The target, a NUDIX domain-containing protein from a Rhodobiaceae bacterium, had this sequence: MADILPFQSRNKGVIAAASVCVFRDDEVLLIKRAKPPFLWSLPGGRIEAGETPEQAAVRELLEETGITAQIVAAGQILNFTAGNGDRYVISNFAARYLSGEARAMSDAADVAWEAEAGFSSYSLTANARGVIAHARSLLAP

The starting design was a 66-residue helical minibinder: FSKEFAKKLFESKSKKYGDETMSEFKEEYEELLDELYEYAPDLSDEEFEEIMQNLLDNHILALKFR

Here is the predicted structure of the unmutated complex.
């Protein structure tokens, strides 16, 4: 009997994740990594089985920070292959703050609400700055 | 771009991101250098730095999500 691999095994090595830019007035919510590199980034994590990317973004936001937000637009999708050959597909969203007091939870070392003028005080990658700028434009009048 | 610029650039990123992060990135960086010297040796220092930083940013994203 000839054995063939199922379709699911052909997608092995793809990591699907979601992140979210949560805006409160002109400020966006940032989190700081608890491990090297100790950089600031957006809330987010891997998409779990049965979740939409939006659901994963909201779940990770709550788990990492205690914040609840309303997603209002789909943002950028980042797509790349890492050095080990795994492909990453990262869906970002633009959201408005709803409730909660931000606290560093789960694997986050710190949280901050910060406006674009204050970003120079943070160790953000250019990747994060571009994703935030795009998400902000989706919320502009 | 020069091999000396590429070496100094890697060292400068080690200051910013830490030796642990850059050690994990090093093999990927050496593959980038080999490819660029074969196919695009005439890139400026600035063009090379932009490509290197994009690759490093992707490495950092992978660390976040793996």
């Amino acid at each position: 009997m000839a054995d063939i691999l199922p379709f699911q095994s052909r997608n092995k090595g793809v990591i699907a994740a979601a992140s979210v830019c949560v805006f409160r007035d002109d400020e966006v919510l940032l989190i700081k990594r608890a491990k090297p590199p100790f950089l600031w980034s957006l809330p987010g994590g891997r998409i779990e089985a049965g979740e939409t990317p939006e659901q994963a973004a909201v779940r990770e936001l709550l788990e990492e920070t205690g914040i609840t937000a309303q997603i209002v637009a789909a943002g950028q999708i980042l797509n790349f292959t890492a050095g080990n050959g795994d492909r990453y597909v990262i869906s970002n969203f633009a959201a408005r703050y709803l409730s909660g007091e931000a606290r560093a939870m789960s694997d986050a070392a710190d949280v901050a609400w910060e406006a674009e003028a204050g970003f120079s005080s943070y160790s953000l990658t250019a990747n994060a700055r571009g994703v935030i700028a795009h998400a902000r434009s989706l919320l502009a009048p | 771009f020069s091999k000396e610029f590429a070496k100094k650039l890697f060292e400068s990123k080690s200051k910013k991101y830490g030796d642990e992060t850059m050690s994990e990135f090093k093999e990927e960086y050496e593959e980038l250098l080999d490819e660029l010297y074969e196919y695009a040796p005439d890139l400026s220092d600035e063009e090379f730095e932009e490509i290197m930083q994009n690759l490093l940013d992707n490495h950092i994203l992978a660390l976040k999500f793996r």

The site on the target combined a largely nonpolar patch of strand residues, including Ala17, Gly45, Phe80, Tyr88 and Ile90, with loops carrying Pro37, Leu39, Ser41 and Gly83. The binder's third helix lay against it. Leu61, Ala62 and Phe65 met the nonpolar patch, Asn58 rested on Phe80, Ile60 on Pro37 and Leu39, and Lys64 hydrogen-bonded to Ser41 and the Leu42 backbone. From the binder's first two helices, Tyr17, Thr21 and Glu28 reached Leu39, Pro37 and Gly83, respectively.

All structures and effects described here came from computational prediction, not experiment. Mutations were made in the binder, and each variant was built on and compared with the reference, the best design up to that point.

The interaction made by the Asp57Asn/Leu63Gln variant was predicted to lose strength against the starting design. Both positions lay on the third helix. Asp57 had only grazed the target's Thr125, Ala126 and Asn127, whereas Asn57 settled against Ala126. Position 63 stayed in marginal contact with Arg33, trading Pro37 for Pro36. New contacts elsewhere, including a salt bridge from binder Glu31 to target Arg10, did not compensate. Losing either the negative charge or the nonpolar leucine could have been responsible, and neither mutation was kept.

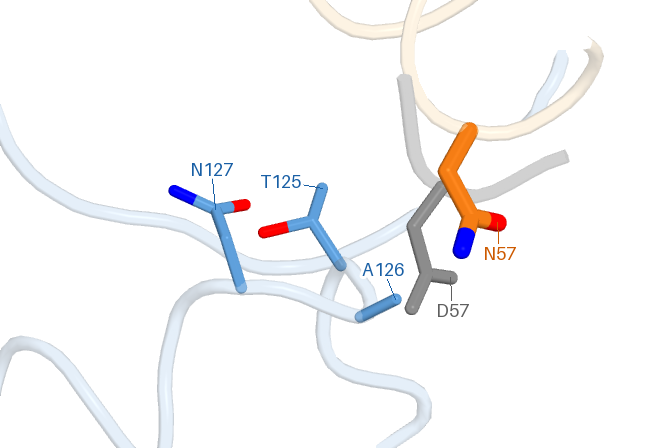
Asp57Asn beside target Thr125, Ala126 and Asn127, with the old side chain in gray, the new one in orange and target residues in blue. Dashes in these pictures mark polar contacts in a single prediction; some don't hold up in repeat predictions, and the text doesn't count them.

The Phe1Pro/Lys64Glu variant was modelled as a better binder than the reference. The N-terminal position made no lasting contact with the target in either form. Glu64 kept the hydrogen bond to Ser41 and gave up the one to Leu42, while the backbones of binder Leu63 and Phe65 gained hydrogen bonds to target Arg33 and Arg46. A carboxylate plausibly suited this arginine-bearing region better than a lysine did, although the two mutations were never separated. Both were carried forward in the new reference.

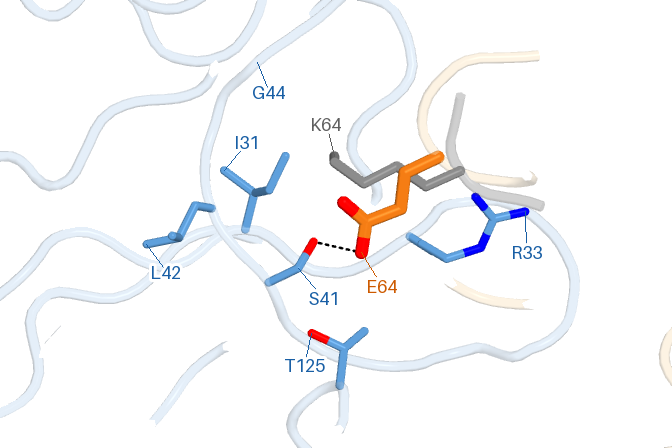
Lys64Glu among target Arg33, Ser41, Leu42, Gly44 and Thr125.

Lys8Arg/Ser23Glu was likely a wash in terms of predicted binding. Position 8 on the first helix and position 23 on the second lay away from the target before and after. One mutation conserved a positive charge and the other added a negative one, but neither found a partner across the interface. The reference stood.

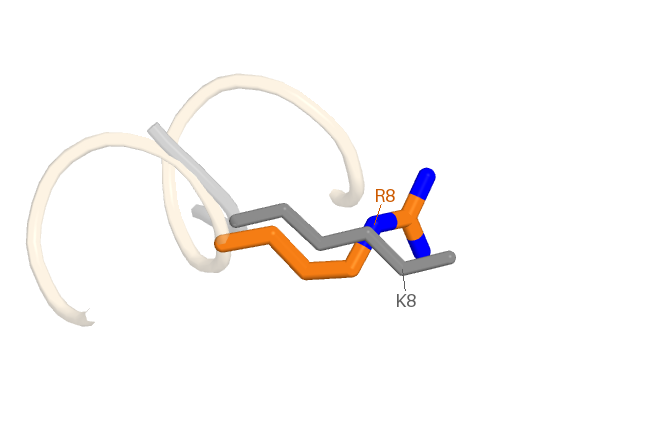
Lys8Arg, with no target residue near enough to be drawn.

Glu35Ile/Leu55Ala was computed to be neutral for binding. It replaced an acid with a branched hydrocarbon on the second helix and shortened a leucine on the third. Neither position engaged the target consistently in either form, which probably explained the tolerance. The pair was not retained.

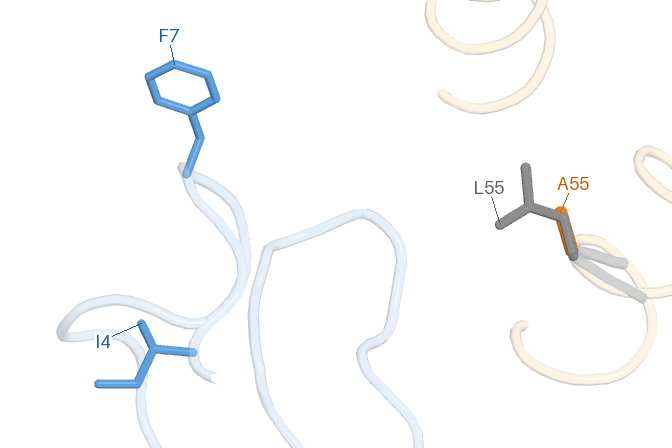
Leu55Ala near target Ile4 and Phe7.

With Leu32Thr on the binder, predicted affinity roughly matched that of the reference. This second-helix position stayed clear of the target, and the only contact gained was between binder Phe65 and target Gly44. A smaller, more polar side chain was apparently acceptable here, but it offered no advantage and was dropped.

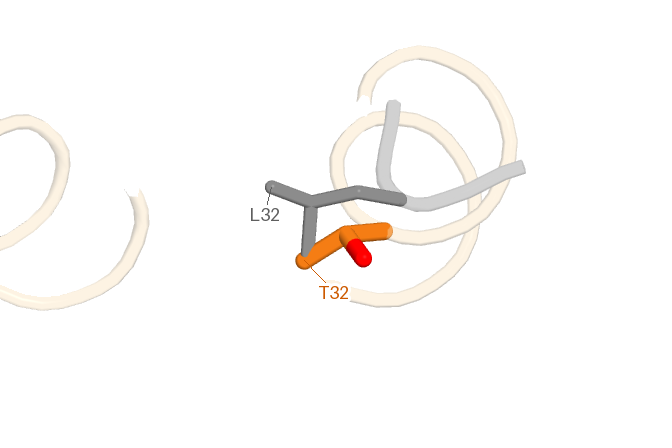
Leu32Thr, with no target residue within drawing range.

The Ile60Gln/Leu63Ile variant made an interaction predicted to be far weaker than that of the reference. Ile60 had lain against the target's Pro37, whereas Gln60 merely brushed Leu39. Ile63 took up contact with Pro37 but lacked the backbone hydrogen bond that Leu63 had made to Arg33, and binder Thr21 lost its hold on Pro37. A polar amide is a poor match for a proline ring, and a β-branched residue is less at ease in a helix than leucine. Either could have contributed, and both were discarded.

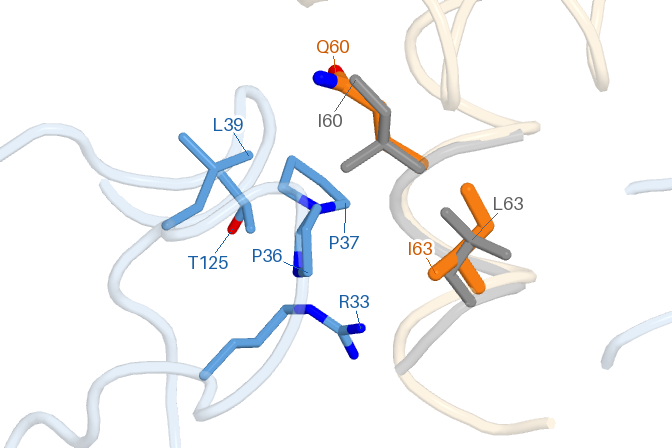
Ile60Gln and Leu63Ile beside target Arg33, Pro36, Pro37, Leu39 and Thr125.

Leu55Phe was predicted to be a much worse binder than the reference. Neither residue had a persistent target contact, yet the binder moved on the site. Its His59 gained contacts with target Ala82 and Gly83, and its Leu63 with Pro37, while Ile60 left Pro37, Leu61 left Phe80 and Phe65 left Tyr88. Since alanine had been tolerated at position 55, the likely problem was excess bulk, which may have disturbed the seating of the third helix. Leucine was retained.

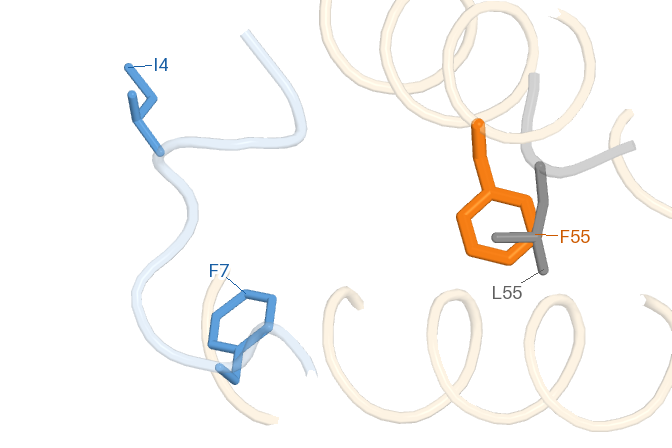
Leu55Phe near target Ile4 and Phe7.

Leu61Phe/Phe65Leu was likely a major setback, according to the prediction. Phe61 kept the leucine's contacts with target Phe80 and Ile90 and added Leu78 and Asn127. Leu65 retained those of the phenylalanine: Ala17, Gly45, Tyr88, Ile90 and the backbone hydrogen bond to Arg46. Around them, however, the helix rearranged its contacts, with Asp57 moving from Ala126 to Asn127, Ala62 leaving Phe80 and Leu63 losing its bond to Arg33. The swap preserved overall composition, so the result suggested that the nonpolar patch was sensitive to where the larger side chain sat. The reference was unchanged.

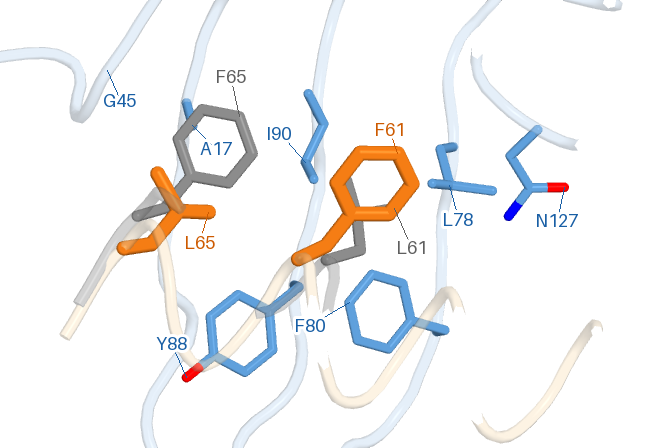
Leu61Phe and Phe65Leu against target Ala17, Gly45, Leu78, Phe80, Tyr88, Ile90 and Asn127.

Glu20Asp/Glu28Tyr was neutral for predicted binding. On the second helix, Asp20 made firmer contact with target Pro36 than Glu20 had, and Tyr28 extended the glutamate's contact with Gly83 to Phe7 and Asn84. Covering more surface at these edges of the site brought no evident benefit, perhaps because they remained partly exposed to solvent. Neither mutation was adopted.

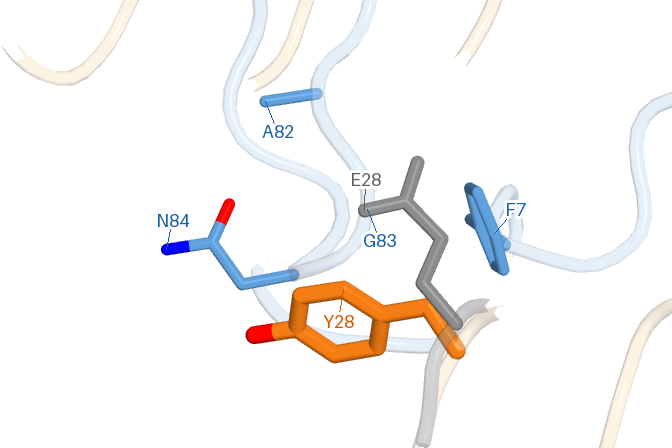
Glu28Tyr beside target Phe7, Ala82, Gly83 and Asn84.

With Tyr17Ile/Glu31Gln, modelled affinity decreased relative to the reference. Tyr17 had reached from the first helix to the target's Leu39, whereas the shorter isoleucine only skimmed Pro37. Position 31 had no stable target contact as either acid or amide. Loss of the aromatic ring against the nonpolar loop was the more direct explanation, though removal of the charge could not be excluded. The variant was set aside.

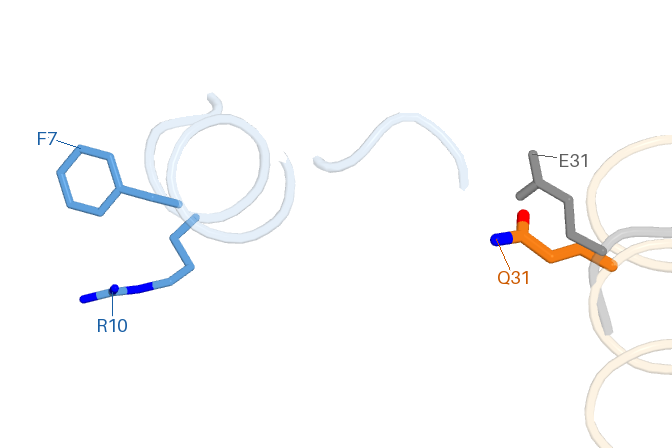
Glu31Gln near target Phe7 and Arg10.

The interaction made by the Glu35Gln/Phe65Leu variant lost a great deal of predicted strength. Position 35 remained out of contact, and Leu65 again met the same target residues as Phe65. The binder nevertheless shifted, separating its Thr21 from Pro37, Asp57 from Ala126 and Ala62 from Phe80. Phe65Leu was never tested alone, but it had now accompanied large losses with two different partners. The broad, flat ring probably fitted the surface over Ala17 and Gly45 in a way that leucine could not, and it stayed in the reference.

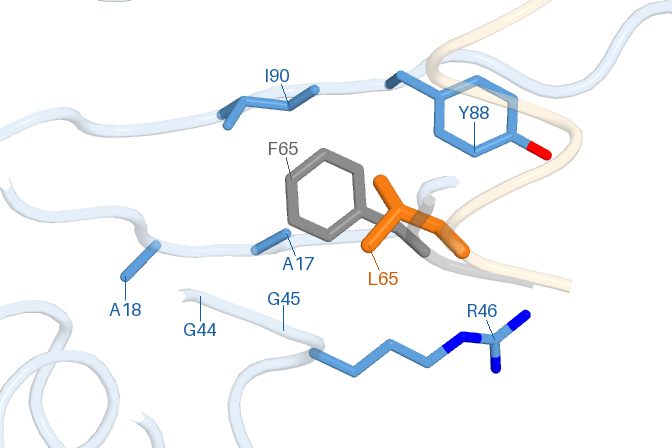
Phe65Leu among target Ala17, Ala18, Gly44, Gly45, Arg46, Tyr88 and Ile90.

Glu35Trp/Asn58Ile was expected to be about as good a binder as the reference. Even tryptophan at position 35 did not engage the target. Ile58 lay against target Phe80 as Asn58 had, while binder Glu28 lost contact with Gly83 and Leu61 with Ile90. Extra hydrophobicity beside Phe80 thus appeared to bring no net gain, and the pair was not kept.

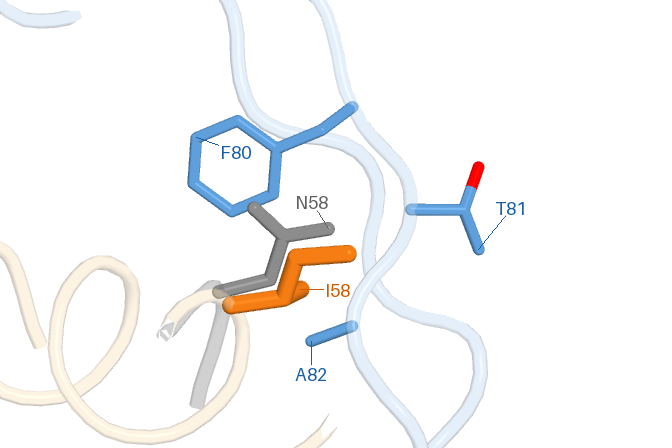
Asn58Ile beside target Phe80, Thr81 and Ala82.

Leu55Ala/Glu64Ser was likely a wash, as modelled. Ala55 again made no regular target contact. Ser64 lacked the glutamate's hydrogen bond to Ser41 and only grazed Arg33; binder Leu63 lost its bond to Arg33, and Phe65 gained contact with Gly44. Neither hydrogen bond therefore seemed essential, and the earlier gain may have owed more to removing lysine than to adding an acid. The reference remained in place.

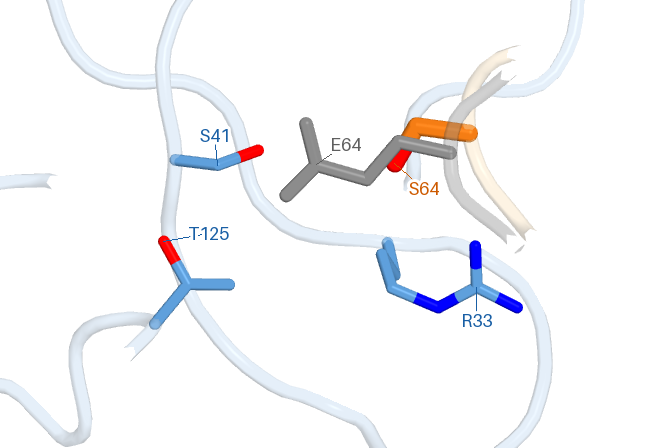
Glu64Ser near target Arg33, Ser41 and Thr125.

Ser23Glu alone was predicted to be favorable for binding. Position 23 still did not touch the target, but farther along the helix Glu28 gained hydrogen bonds to the backbones of target Gly83 and Asn84, while Phe65 lost contact with Tyr88. Glutamate favors helices more than serine does and may have steadied this segment. The contacts did not explain why the same mutation had been neutral alongside Lys8Arg, so that reading remained tentative. The variant became the reference.

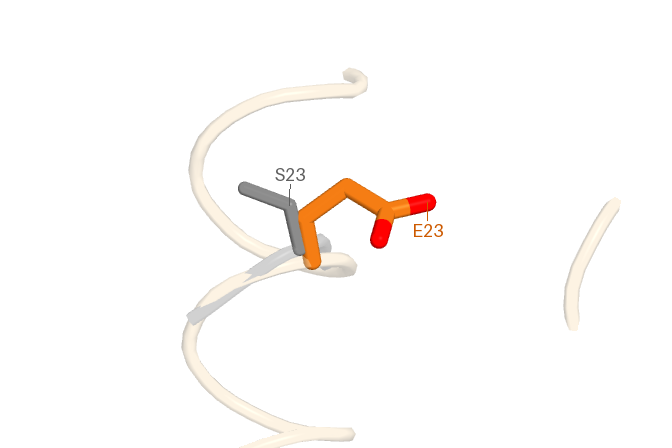
Ser23Glu, with no target residue close enough to appear.

With Leu63Phe, computed affinity fell sharply relative to the new reference. The backbone hydrogen bond to target Arg33 gave way to a glancing contact. Binder Phe65 regained Tyr88, but Glu28 let go of Asn84 and Tyr29 of Ala82. The ring may have been awkward to accommodate beside Arg33 and the proline loop, with effects reaching the opposite edge of the site. Leucine was kept, as it had been over glutamine and isoleucine.

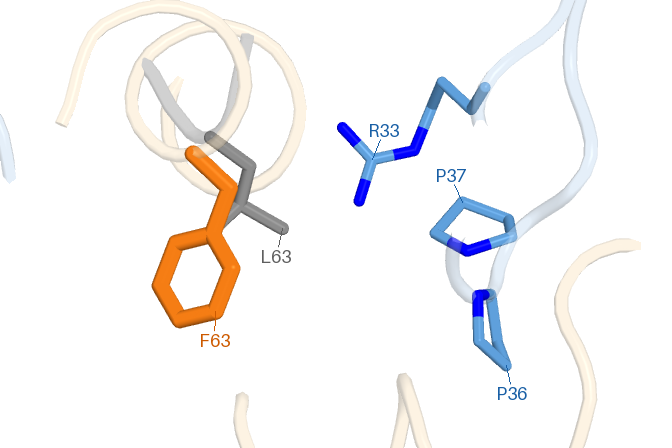
Leu63Phe beside target Arg33, Pro36 and Pro37.

The Leu32Arg/Glu64Tyr variant was predicted to interact far more weakly than the reference. Arg32, like leucine, stayed off the target. Tyr64 replaced the hydrogen bond to Ser41 with one to the Leu39 backbone and pressed against Arg33, Ser41 and Thr125. Meanwhile, binder Tyr17 lost Pro37, and Glu28 lost its hydrogen bonds to Gly83 and Asn84. With serine tolerated at position 64, crowding by tyrosine seemed likelier than a need for charge, although arginine could also have unsettled the binder's own packing. Neither was retained.

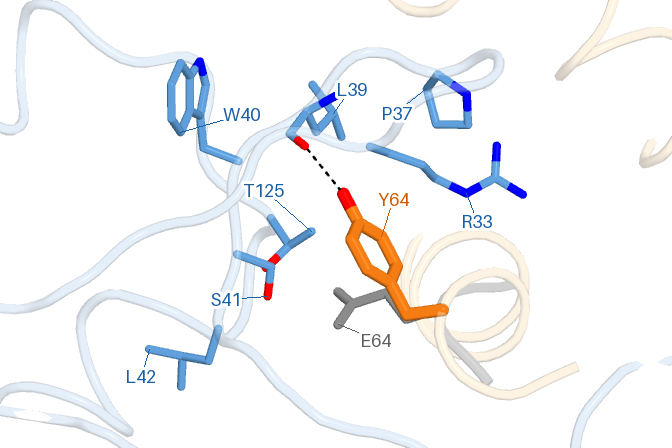
Glu64Tyr among target Arg33, Pro37, Leu39, Trp40, Ser41, Leu42 and Thr125.

The best design overall was Phe1Pro/Ser23Glu/Lys64Glu, which had a confidently modelled interface and was predicted to bind far better than the starting design.

Its sequence was: PSKEFAKKLFESKSKKYGDETMEEFKEEYEELLDELYEYAPDLSDEEFEEIMQNLLDNHILALEFR

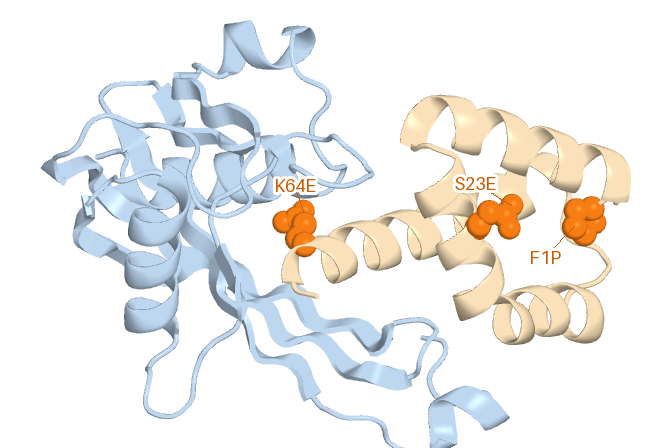
The final complex, with the target in pale blue, the binder in pale orange and the side chains that differ from the start as orange spheres.

For this target, the predictions favored a helix that placed Leu61 against Leu78, Phe80 and Ile90, the small Ala62 against Phe80 and Tyr88, and the aromatic Phe65 over Ala17 and Gly45. They favored nonpolar cover for the target's Pro37 and Leu39, supplied by binder Ile60 and Tyr17 with help from Thr21. Near target Arg33, the preferred binder residues were leucine at 63 and glutamate at 64, with serine an apparently acceptable substitute for the latter. Binder Glu28 and Tyr29 held the Gly83 loop, possibly aided from a distance by Glu23, while positions 35 and 58 appeared permissive.

The predictions argued against phenylalanine at binder positions 55 and 63 and, on the evidence of paired mutations, against leucine at 65, lysine or tyrosine at 64, glutamine at 60 and isoleucine at 17. Larger side chains that added local contacts brought no predicted gain, and often came with the loss of contacts elsewhere in the site.